# Antibody recognition of a PRC-barrel protein

The target was a PRC-barrel domain-containing protein from Ermolyevavirinae, or possibly a single domain of it. Its binding site, approached here by an antibody Fv, lay across β-strands and adjoining loops.

Target sequence: MNKFKCVASSIRPDRNGNAFTLESIKKFENLEKPILVNYDQSRVVGRVTDAEVVDGKLIVSGELVVDITDLFVAPSFRSIDAYVEPDSDTLVHTNIEVMSYGLTTSHSDYEATPVEFLKED

Starting Fv: VH: QVQLVQSGAEVKKPGSSVKVSCKASGYIFINYAISWVRQAPGQGLEYLGYIQSDDGKTNYNEKFKGRVTITADKSTSTAYMELSSLRSEDTAVYYCARGQVVNGRLFGMDVWGQGTMVTVSS VL: DVVMTQSPLSLPVTLGQPASISCRSSQSLVDSHGITMLNWFQQRPGQSPRRLIYKASSRASGVPDRFSGSGSGTDFTLKISRVEAEDVGVYYCMQLLQLQITFGQGTKLEIK

Here is the predicted structure of the unmutated complex.
Amino acid sequence: MNKFKCVASSIRPDRNGNAFTLESIKKFENLEKPILVNYDQSRVVGRVTDAEVVDGKLIVSGELVVDITDLFVAPSFRSIDAYVEPDSDTLVHTNIEVMSYGLTTSHSDYEATPVEFLKED
Amino acid sequence: QVQLVQSGAEVKKPGSSVKVSCKASGYIFINYAISWVRQAPGQGLEYLGYIQSDDGKTNYNEKFKGRVTITADKSTSTAYMELSSLRSEDTAVYYCARGQVVNGRLFGMDVWGQGTMVTVSS
Amino acid sequence: DVVMTQSPLSLPVTLGQPASISCRSSQSLVDSHGITMLNWFQQRPGQSPRRLIYKASSRASGVPDRFSGSGSGTDFTLKISRVEAEDVGVYYCMQLLQLQITFGQGTKLEIK
Repeated sequence: MNKFKCVASSIRPDRNGNAFTLESIKKFENLEKPILVNYDQSRVVGRVTDAEVVDGKLIVSGELVVDITDLFVAPSFRSIDAYVEPDSDTLVHTNIEVMSYGLTTSHSDYEATPVEFLKED
Repeated sequence: QVQLVQSGAEVKKPGSSVKVSCKASGYIFINYAISWVRQAPGQGLEYLGYIQSDDGKTNYNEKFKGRVTITADKSTSTAYMELSSLRSEDTAVYYCARGQVVNGRLFGMDVWGQGTMVTVSS
Repeated sequence: DVVMTQSPLSLPVTLGQPASISCRSSQSLVDSHGITMLNWFQQRPGQSPRRLIYKASSRASGVPDRFSGSGSGTDFTLKISRVEAEDVGVYYCMQLLQLQITFGQGTKLEIK
């Protein structure tokens, strides 16, 4: 297992017109969730073991079975409540249920960073 | 980059079933819903239902009660709409469209598939 | 179910002239946040529907500014300030407030 860290998401509106409130993105904090290929529960490739929101960014760390660079860990969630932003087509999610993460080459969040593999001591 | 690509045209006999596929790409499939809308020749748009891709929960138009089944395969990012007990009145173009479901409410319908012509004739 | 009623159902227009399409809902489309849950779609001949207007009055990305939407509550209008040949097609209003999505009957816009 290879230890990693990255920014998975943020409160900034994403490329698909979705945004989290701070309250909703904090639902990811302190939850351990699997990292999946194509969000398929039978294709587990790692786990997020730590998640924290810092300055509106969801910072995750955990373990992956792969050590391939230029990949992203992106969250999946179910929206419980949202509204359409008055000045745009953005859907602002105010309450969510956290589901899992996906390992992907494509990211929607402008603040997302590639997986950074950490040295083991 | 967001795309919905549907399966090809179908010719069916009355009483049979049809299953139309809708393959999604360019976004996180399970964060969204897929809705289905049809249009008979020369007619308006008619909502069939939606599926929430993450948990498979559906909503169906009551007009089609018992005849429509919408499913999704997360591993292939593909939604399916099956209509059974086909009648000549079911001849239509069937569209899928991406949306989001929040507390049972559908938002968006911003991206549409190209449509699938289904012809029901003897 | 929320009933959506469009008028006219057929709209012949001279090129370069304005066009106006009405849509009325059987109940208010304003949600708990004050947002009007009404979309307008354009369907050109042989094509999939294309979203033109959302929230009754906001233009979708890539839609020319000659298209505008107005209205609140139960009465809505789509306007085209100067009709172009490419605007030929059928226009639909759609409500998203209620779980049972419903469309207006459509308005066929034609060039005289």

All structures and binding effects were computed with a model rather than measured. HC and LC mark the antibody's heavy and light chains, and numbering is sequential along each chain. Residues without a chain label belong to the target. Each design was built on, and compared with, the best so far, called the baseline.

## The antibody loops near Y83, V84 and L91

The first design combined HC S53A + HC F107Y + LC H33E + LC A56G. HC F107 had rested against V84 and L91, and LC H33 against Y83, while the other two had no stable partner. Engineered into the starting Fv, the replacements were predicted to preserve binding, and were not kept. Tyrosine retained the ring's contacts, whereas glutamate lost hold of Y83.

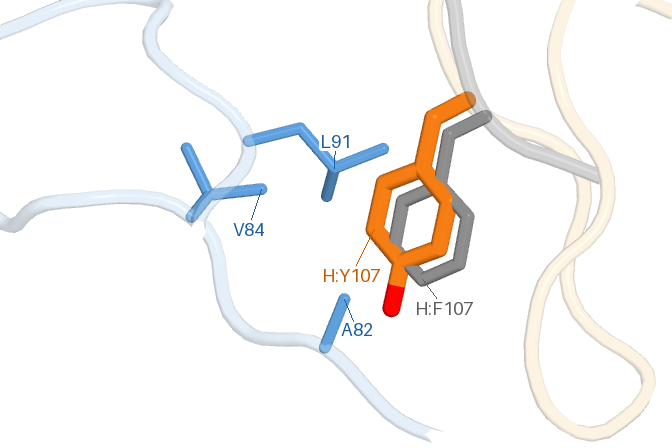
HC F107Y beside A82, V84 and L91, with the old side chain gray, the new one orange and target residues blue. In every panel, a dashed line is a polar contact in that particular model; some don't hold up in repeat predictions, and the text doesn't count them.

LC H33R alone replaced the histidine lying against Y83. In silico, it left affinity about the same, and the baseline stood. Arginine also lay against Y83, suggesting that its flat guanidinium group could stand in for the ring.

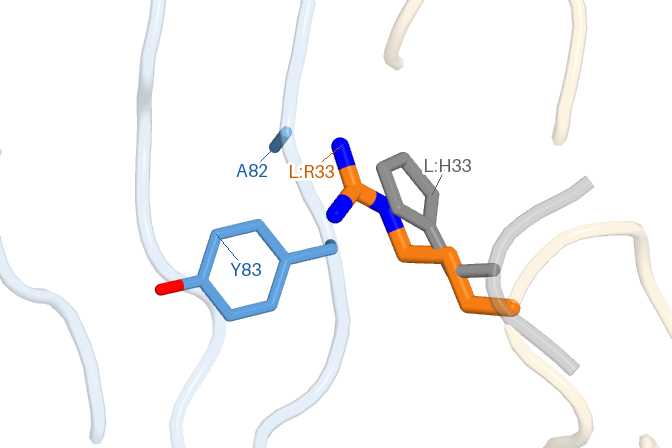
LC H33R beside A82 and Y83.

Next came HC I28V + HC F107Y + LC K55H. HC I28 had touched Y39, and HC F107 both V84 and L91. LC K55 had leaned on V84 and hydrogen-bonded to the backbone of E85, P86 and S88. Carrying these replacements, the Fv was expected to bind like the baseline, which stayed. The packing survived but the lysine's hydrogen bonds did not, so they were perhaps dispensable.

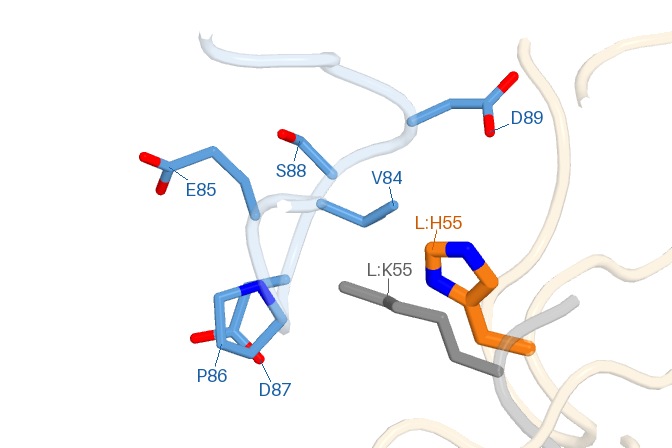
LC K55H beside the target stretch from V84 to D89.

HC D55Y + HC R98S + HC Q100L + LC I35F altered residues that had, respectively, formed a salt bridge with R78, hydrogen-bonded to N16, rested on L91, and grazed V84 and P86. The set severely compromised predicted affinity and was dropped. The model could not place this Fv reliably. Removing both charged side chains was a plausible cause, but no single replacement could be blamed.

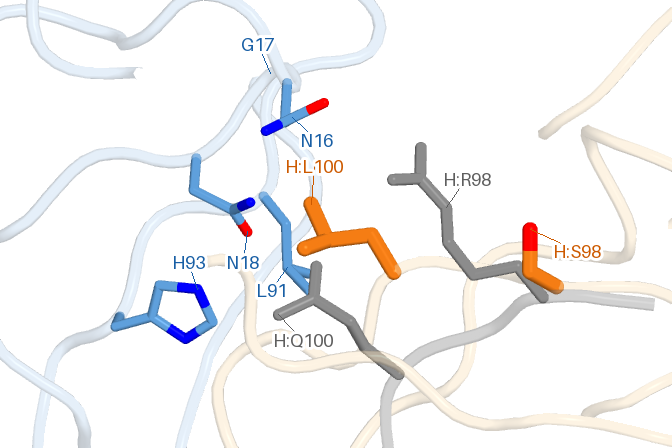
HC Q100L + HC R98S, laid onto the earlier pose, near N16, N18, L91 and H93.

## CDR-H1, from N18 to F77

HC Y32R replaced a tyrosine that had lain against N16 and hydrogen-bonded to N18. Introduced into the baseline, it loosened modelled binding and was discarded. Again no dependable binding geometry emerged. A flexible, charged arginine probably could not reproduce the way a rigid ring both covered N16 and held a polar group toward N18.

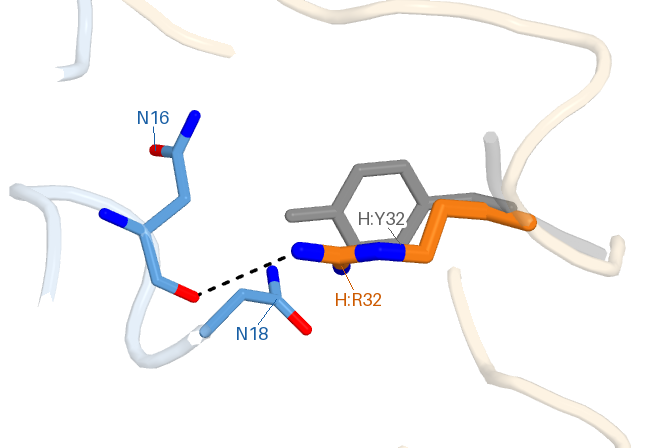
HC Y32R beside N16 and N18.

HC N31Q added a methylene group to a side chain that had touched F77. In silico, it raised affinity greatly, and this design became the baseline. Glutamine lay against both S76 and F77 and hydrogen-bonded to the F77 backbone, while HC D55 gained packing against R78. The extra reach probably let the amide meet the strand's backbone with a more comfortable geometry.

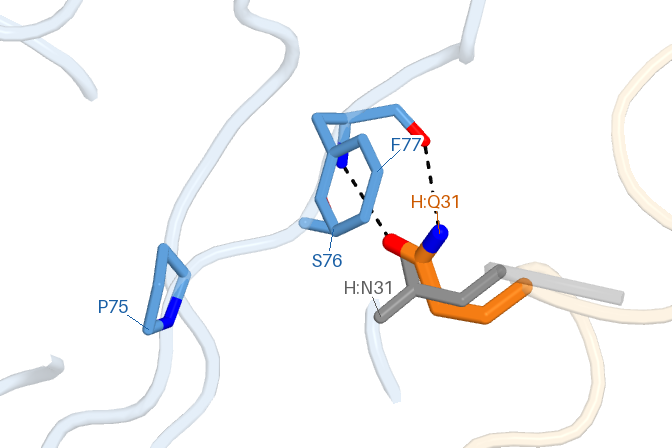
HC N31Q beside P75, S76 and F77.

HC Q31N + HC F107Y + LC D31N changed that glutamine, the ring on V84 and L91, and an aspartate without a stable partner. With these replacements, the Fv was predicted to bind far worse than the baseline, which was retained. Asparagine here made the same contacts as glutamine, so the contacts did not explain the loss. The preceding single replacement nevertheless made the reversal at HC 31 the likeliest cause.

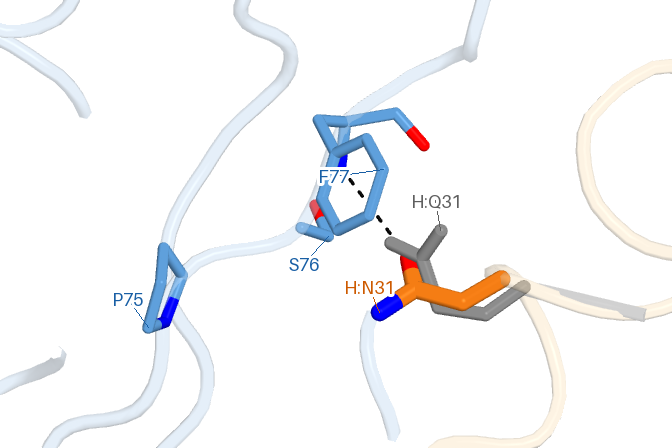
HC Q31N beside P75, S76 and F77.

## CDR-L1, CDR-H3 and their surroundings

In HC F107Y + LC H33R + LC I35Q + LC S58G, the phenylalanine had covered V84 and L91, the histidine had met Y83, the isoleucine had grazed V84 and P86, and the serine had no lasting contact. The combination boosted predicted affinity and was carried forward. Tyrosine and arginine kept the earlier packing. Arginine also hydrogen-bonded to the A82 backbone, and glutamine settled against V84 and bonded to its backbone. These backbone bonds may have supplied the gain, although no design isolated them.

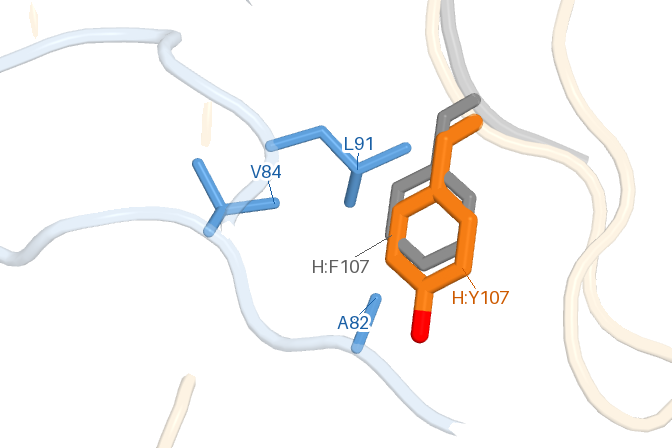
HC F107Y beside A82, V84 and L91.

HC I28V + HC Q31H + LC Q35I changed the isoleucine on Y39 and the glutamines bonded to the F77 and V84 backbones. Built into the baseline, the set weakened computed binding and was rejected. Valine and histidine kept their predecessors' contacts, but LC I35 only brushed V84. Its side chain cannot form a hydrogen bond, which offered one explanation, though a poorer fit at HC 31 remained possible.

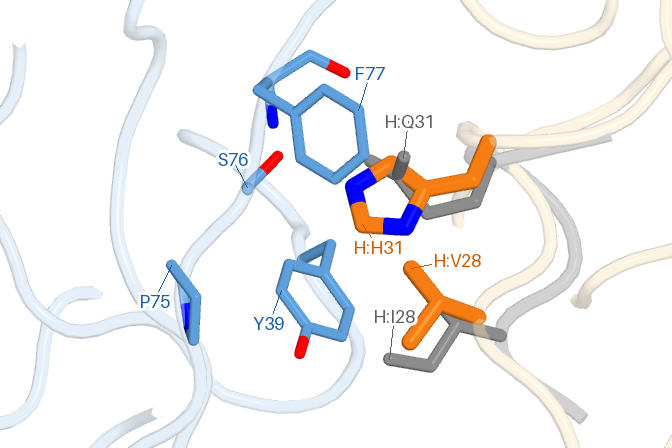
HC Q31H + HC I28V near Y39, S76 and F77.

LC Q98G removed a CDR-L3 side chain that had no regular contact with the target. In silico, affinity was essentially unaltered, and the replacement was not adopted. Glycine found no partner either, as expected for a position outside the interface.

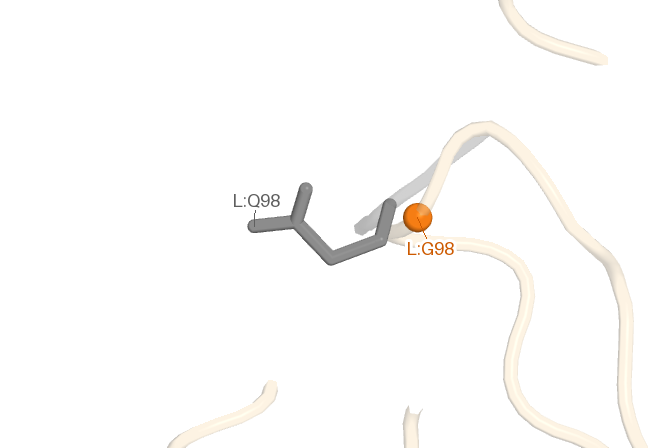
LC Q98G, with no target residue near enough to draw.

HC I28V + HC Q100H + LC Y54N replaced residues resting on Y39, on L91, and on S88 and D89, the tyrosine also bonding to the D89 backbone. Carrying them, the Fv was modelled to bind like the baseline, which remained in place. Valine kept Y39, histidine kept L91 and added hydrogen bonds to N18 and the N16 backbone, and asparagine bonded to D89. Further bonds joined HC N103 to S79 and LC S57 to D87. Losing the tyrosine's packing may have offset these additions.

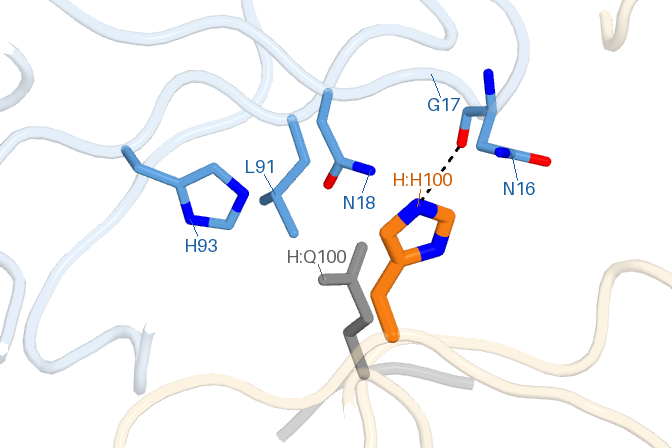
HC Q100H near N16, N18, L91 and H93.

HC Q31N + HC A33G + HC G104N + LC Q35N shortened the glutamines bonded to F77 and V84 and changed two residues lacking stable contacts. These replacements sharply reduced predicted affinity and were set aside. HC N31 touched only F77, without the hydrogen bond, and the other new residues held no contact. The shorter amides apparently fell short of the target's backbone in this design.

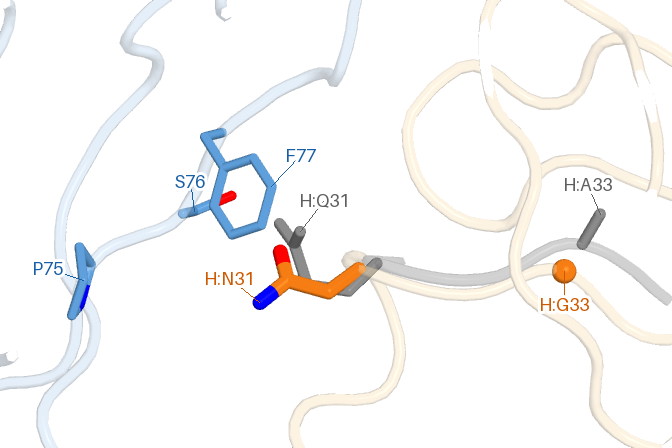
HC Q31N + HC A33G near P75, S76 and F77.

## The heavy chain along F77, R78 and M99

HC D54M + LC A60V + LC L96R replaced a CDR-H2 aspartate, by then salt-bridged to R78, and two residues with no persistent partner. Engineered into the baseline, the set tightened predicted binding and was adopted. Methionine lay against R78 and M99, LC V60 grazed D89, LC R96 grazed V84, and HC Y32 gained a hydrogen bond to N16. Methionine plausibly suited M99 and the hydrocarbon stem of R78, whose charge HC D55 still paired with, but its share of the gain was not isolated.

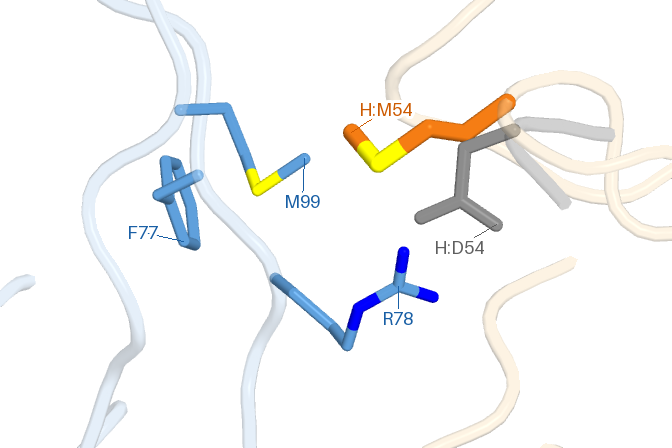
HC D54M beside F77, R78 and M99.

HC Q31N + HC M54D + LC M37Y + LC R96H altered the glutamine on S76 and F77, the methionine on R78 and M99, a methionine without a partner, and the arginine grazing V84. In silico, affinity fell, and the baseline held. Asparagine kept the glutamine's contacts, aspartate paired with R78 and touched M99, and neither new LC residue engaged the target. HC Y32 lost N16 and LC R33 lost Y83, so the cost may have been partly indirect.

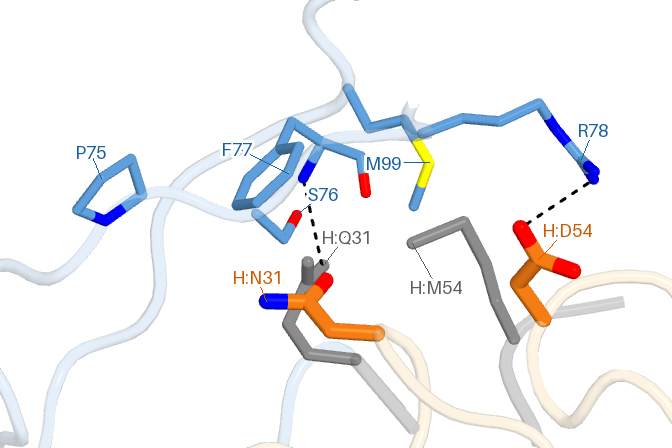
HC Q31N + HC M54D near S76, F77, R78 and M99.

HC I28N + HC Q31N + HC Y107F + LC Q35E changed the partners of Y39, of S76 and F77, of V84 and L91, and of the V84 backbone. Bearing this set, the Fv was expected to bind far worse than the baseline, and it was discarded. HC N31 kept the F77 bond but lost S76, LC E35 lost the backbone bond, and HC Y32 lost its bond to N16. New links, including HC N28 to S76 and HC R105 to D81, evidently did not compensate. Shortening HC 31 and bringing a carboxylate near an acidic stretch may both have hurt.

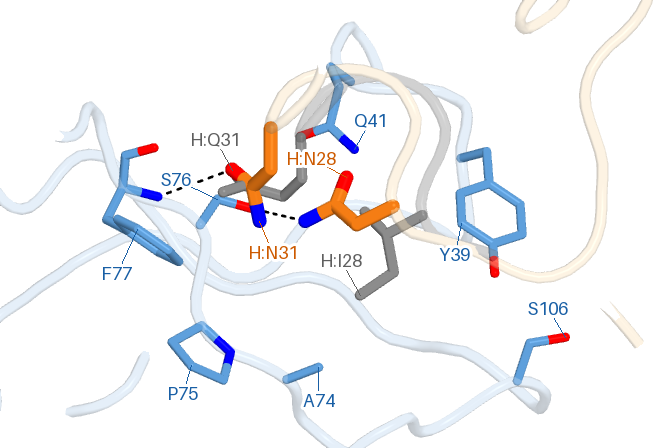
HC Q31N + HC I28N near Y39, S76 and F77.

HC Q31F + HC N103M + HC Y107V replaced the glutamine bonded to F77, an asparagine brushing I80 and D81, and the ring on V84 and L91. The combination badly compromised computed affinity and was not kept. The Fv docked differently, with phenylalanine on I11, methionine on G17, and valine on D87 and S88. Changing two separate footholds at once probably destabilized the original arrangement.

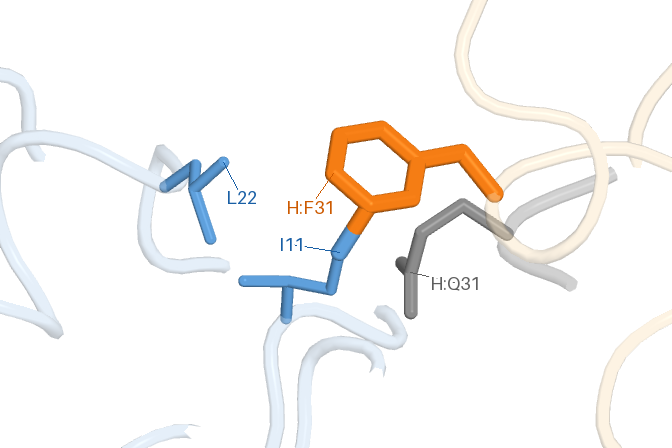
HC Q31F near I11 and L22, with the old binder laid onto the new pose.

HC D55E lengthened the acidic side chain paired with R78. Placed in the baseline, it was predicted to preserve binding, and was not taken up. Glutamate kept the salt bridge, although HC M54 no longer lay against R78. The position appeared to accept either length of acid.

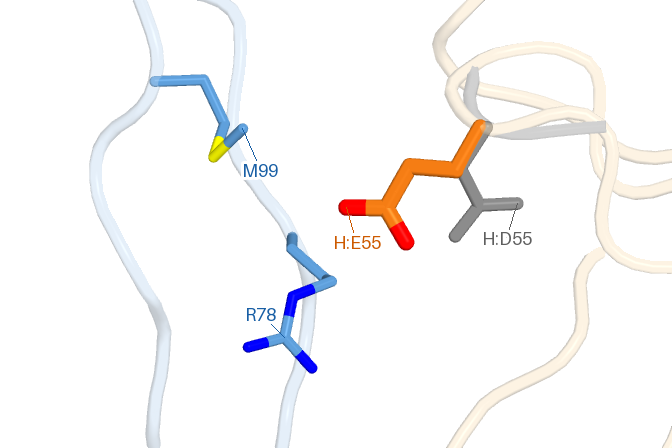
HC D55E beside R78 and M99.

## The interface as a whole

The best design carried HC N31Q + HC D54M + HC F107Y + LC H33R + LC I35Q + LC S58G + LC A60V + LC L96R. It was predicted to bind far better than the starting Fv, through a confidently modelled interface.

Final Fv: VH: QVQLVQSGAEVKKPGSSVKVSCKASGYIFIQYAISWVRQAPGQGLEYLGYIQSMDGKTNYNEKFKGRVTITADKSTSTAYMELSSLRSEDTAVYYCARGQVVNGRLYGMDVWGQGTMVTVSS VL: DVVMTQSPLSLPVTLGQPASISCRSSQSLVDSRGQTMLNWFQQRPGQSPRRLIYKASGRVSGVPDRFSGSGSGTDFTLKISRVEAEDVGVYYCMQRLQLQITFGQGTKLEIK

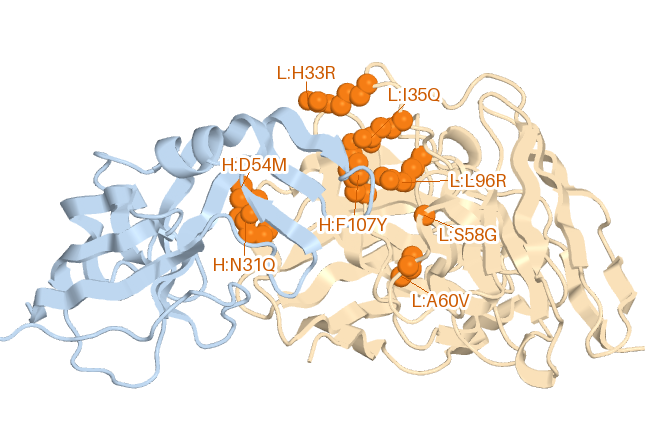
The final complex, with the target pale blue, the binder pale orange and side chains that differ from the start as orange spheres.

The predictions favored long polar side chains that reached the backbone of the target's strands. Glutamine at HC 31, facing F77, had the clearest support, and glutamine at LC 35, facing V84, was supported only in combinations. Around them, the preferred interface placed tyrosine at HC 32 against N16 and N18, an aromatic ring at HC 107 over V84 and L91, and a branched nonpolar residue at HC 28 on Y39. It met R78 with an acid at HC 55 and, less certainly, methionine at HC 54. Arginines at LC 33 and LC 51 paired with D81 and D89, and HC R98 bonded to N16.

The predictions disfavored asparagine at HC 31 and arginine at HC 32. They also went against combinations that put a ring at HC 31, gave up the glutamine at LC 35, or removed HC D55 and HC R98 together. Extra hydrogen bonds did not always raise predicted affinity, and the model appeared to favor those that left the surrounding packing intact.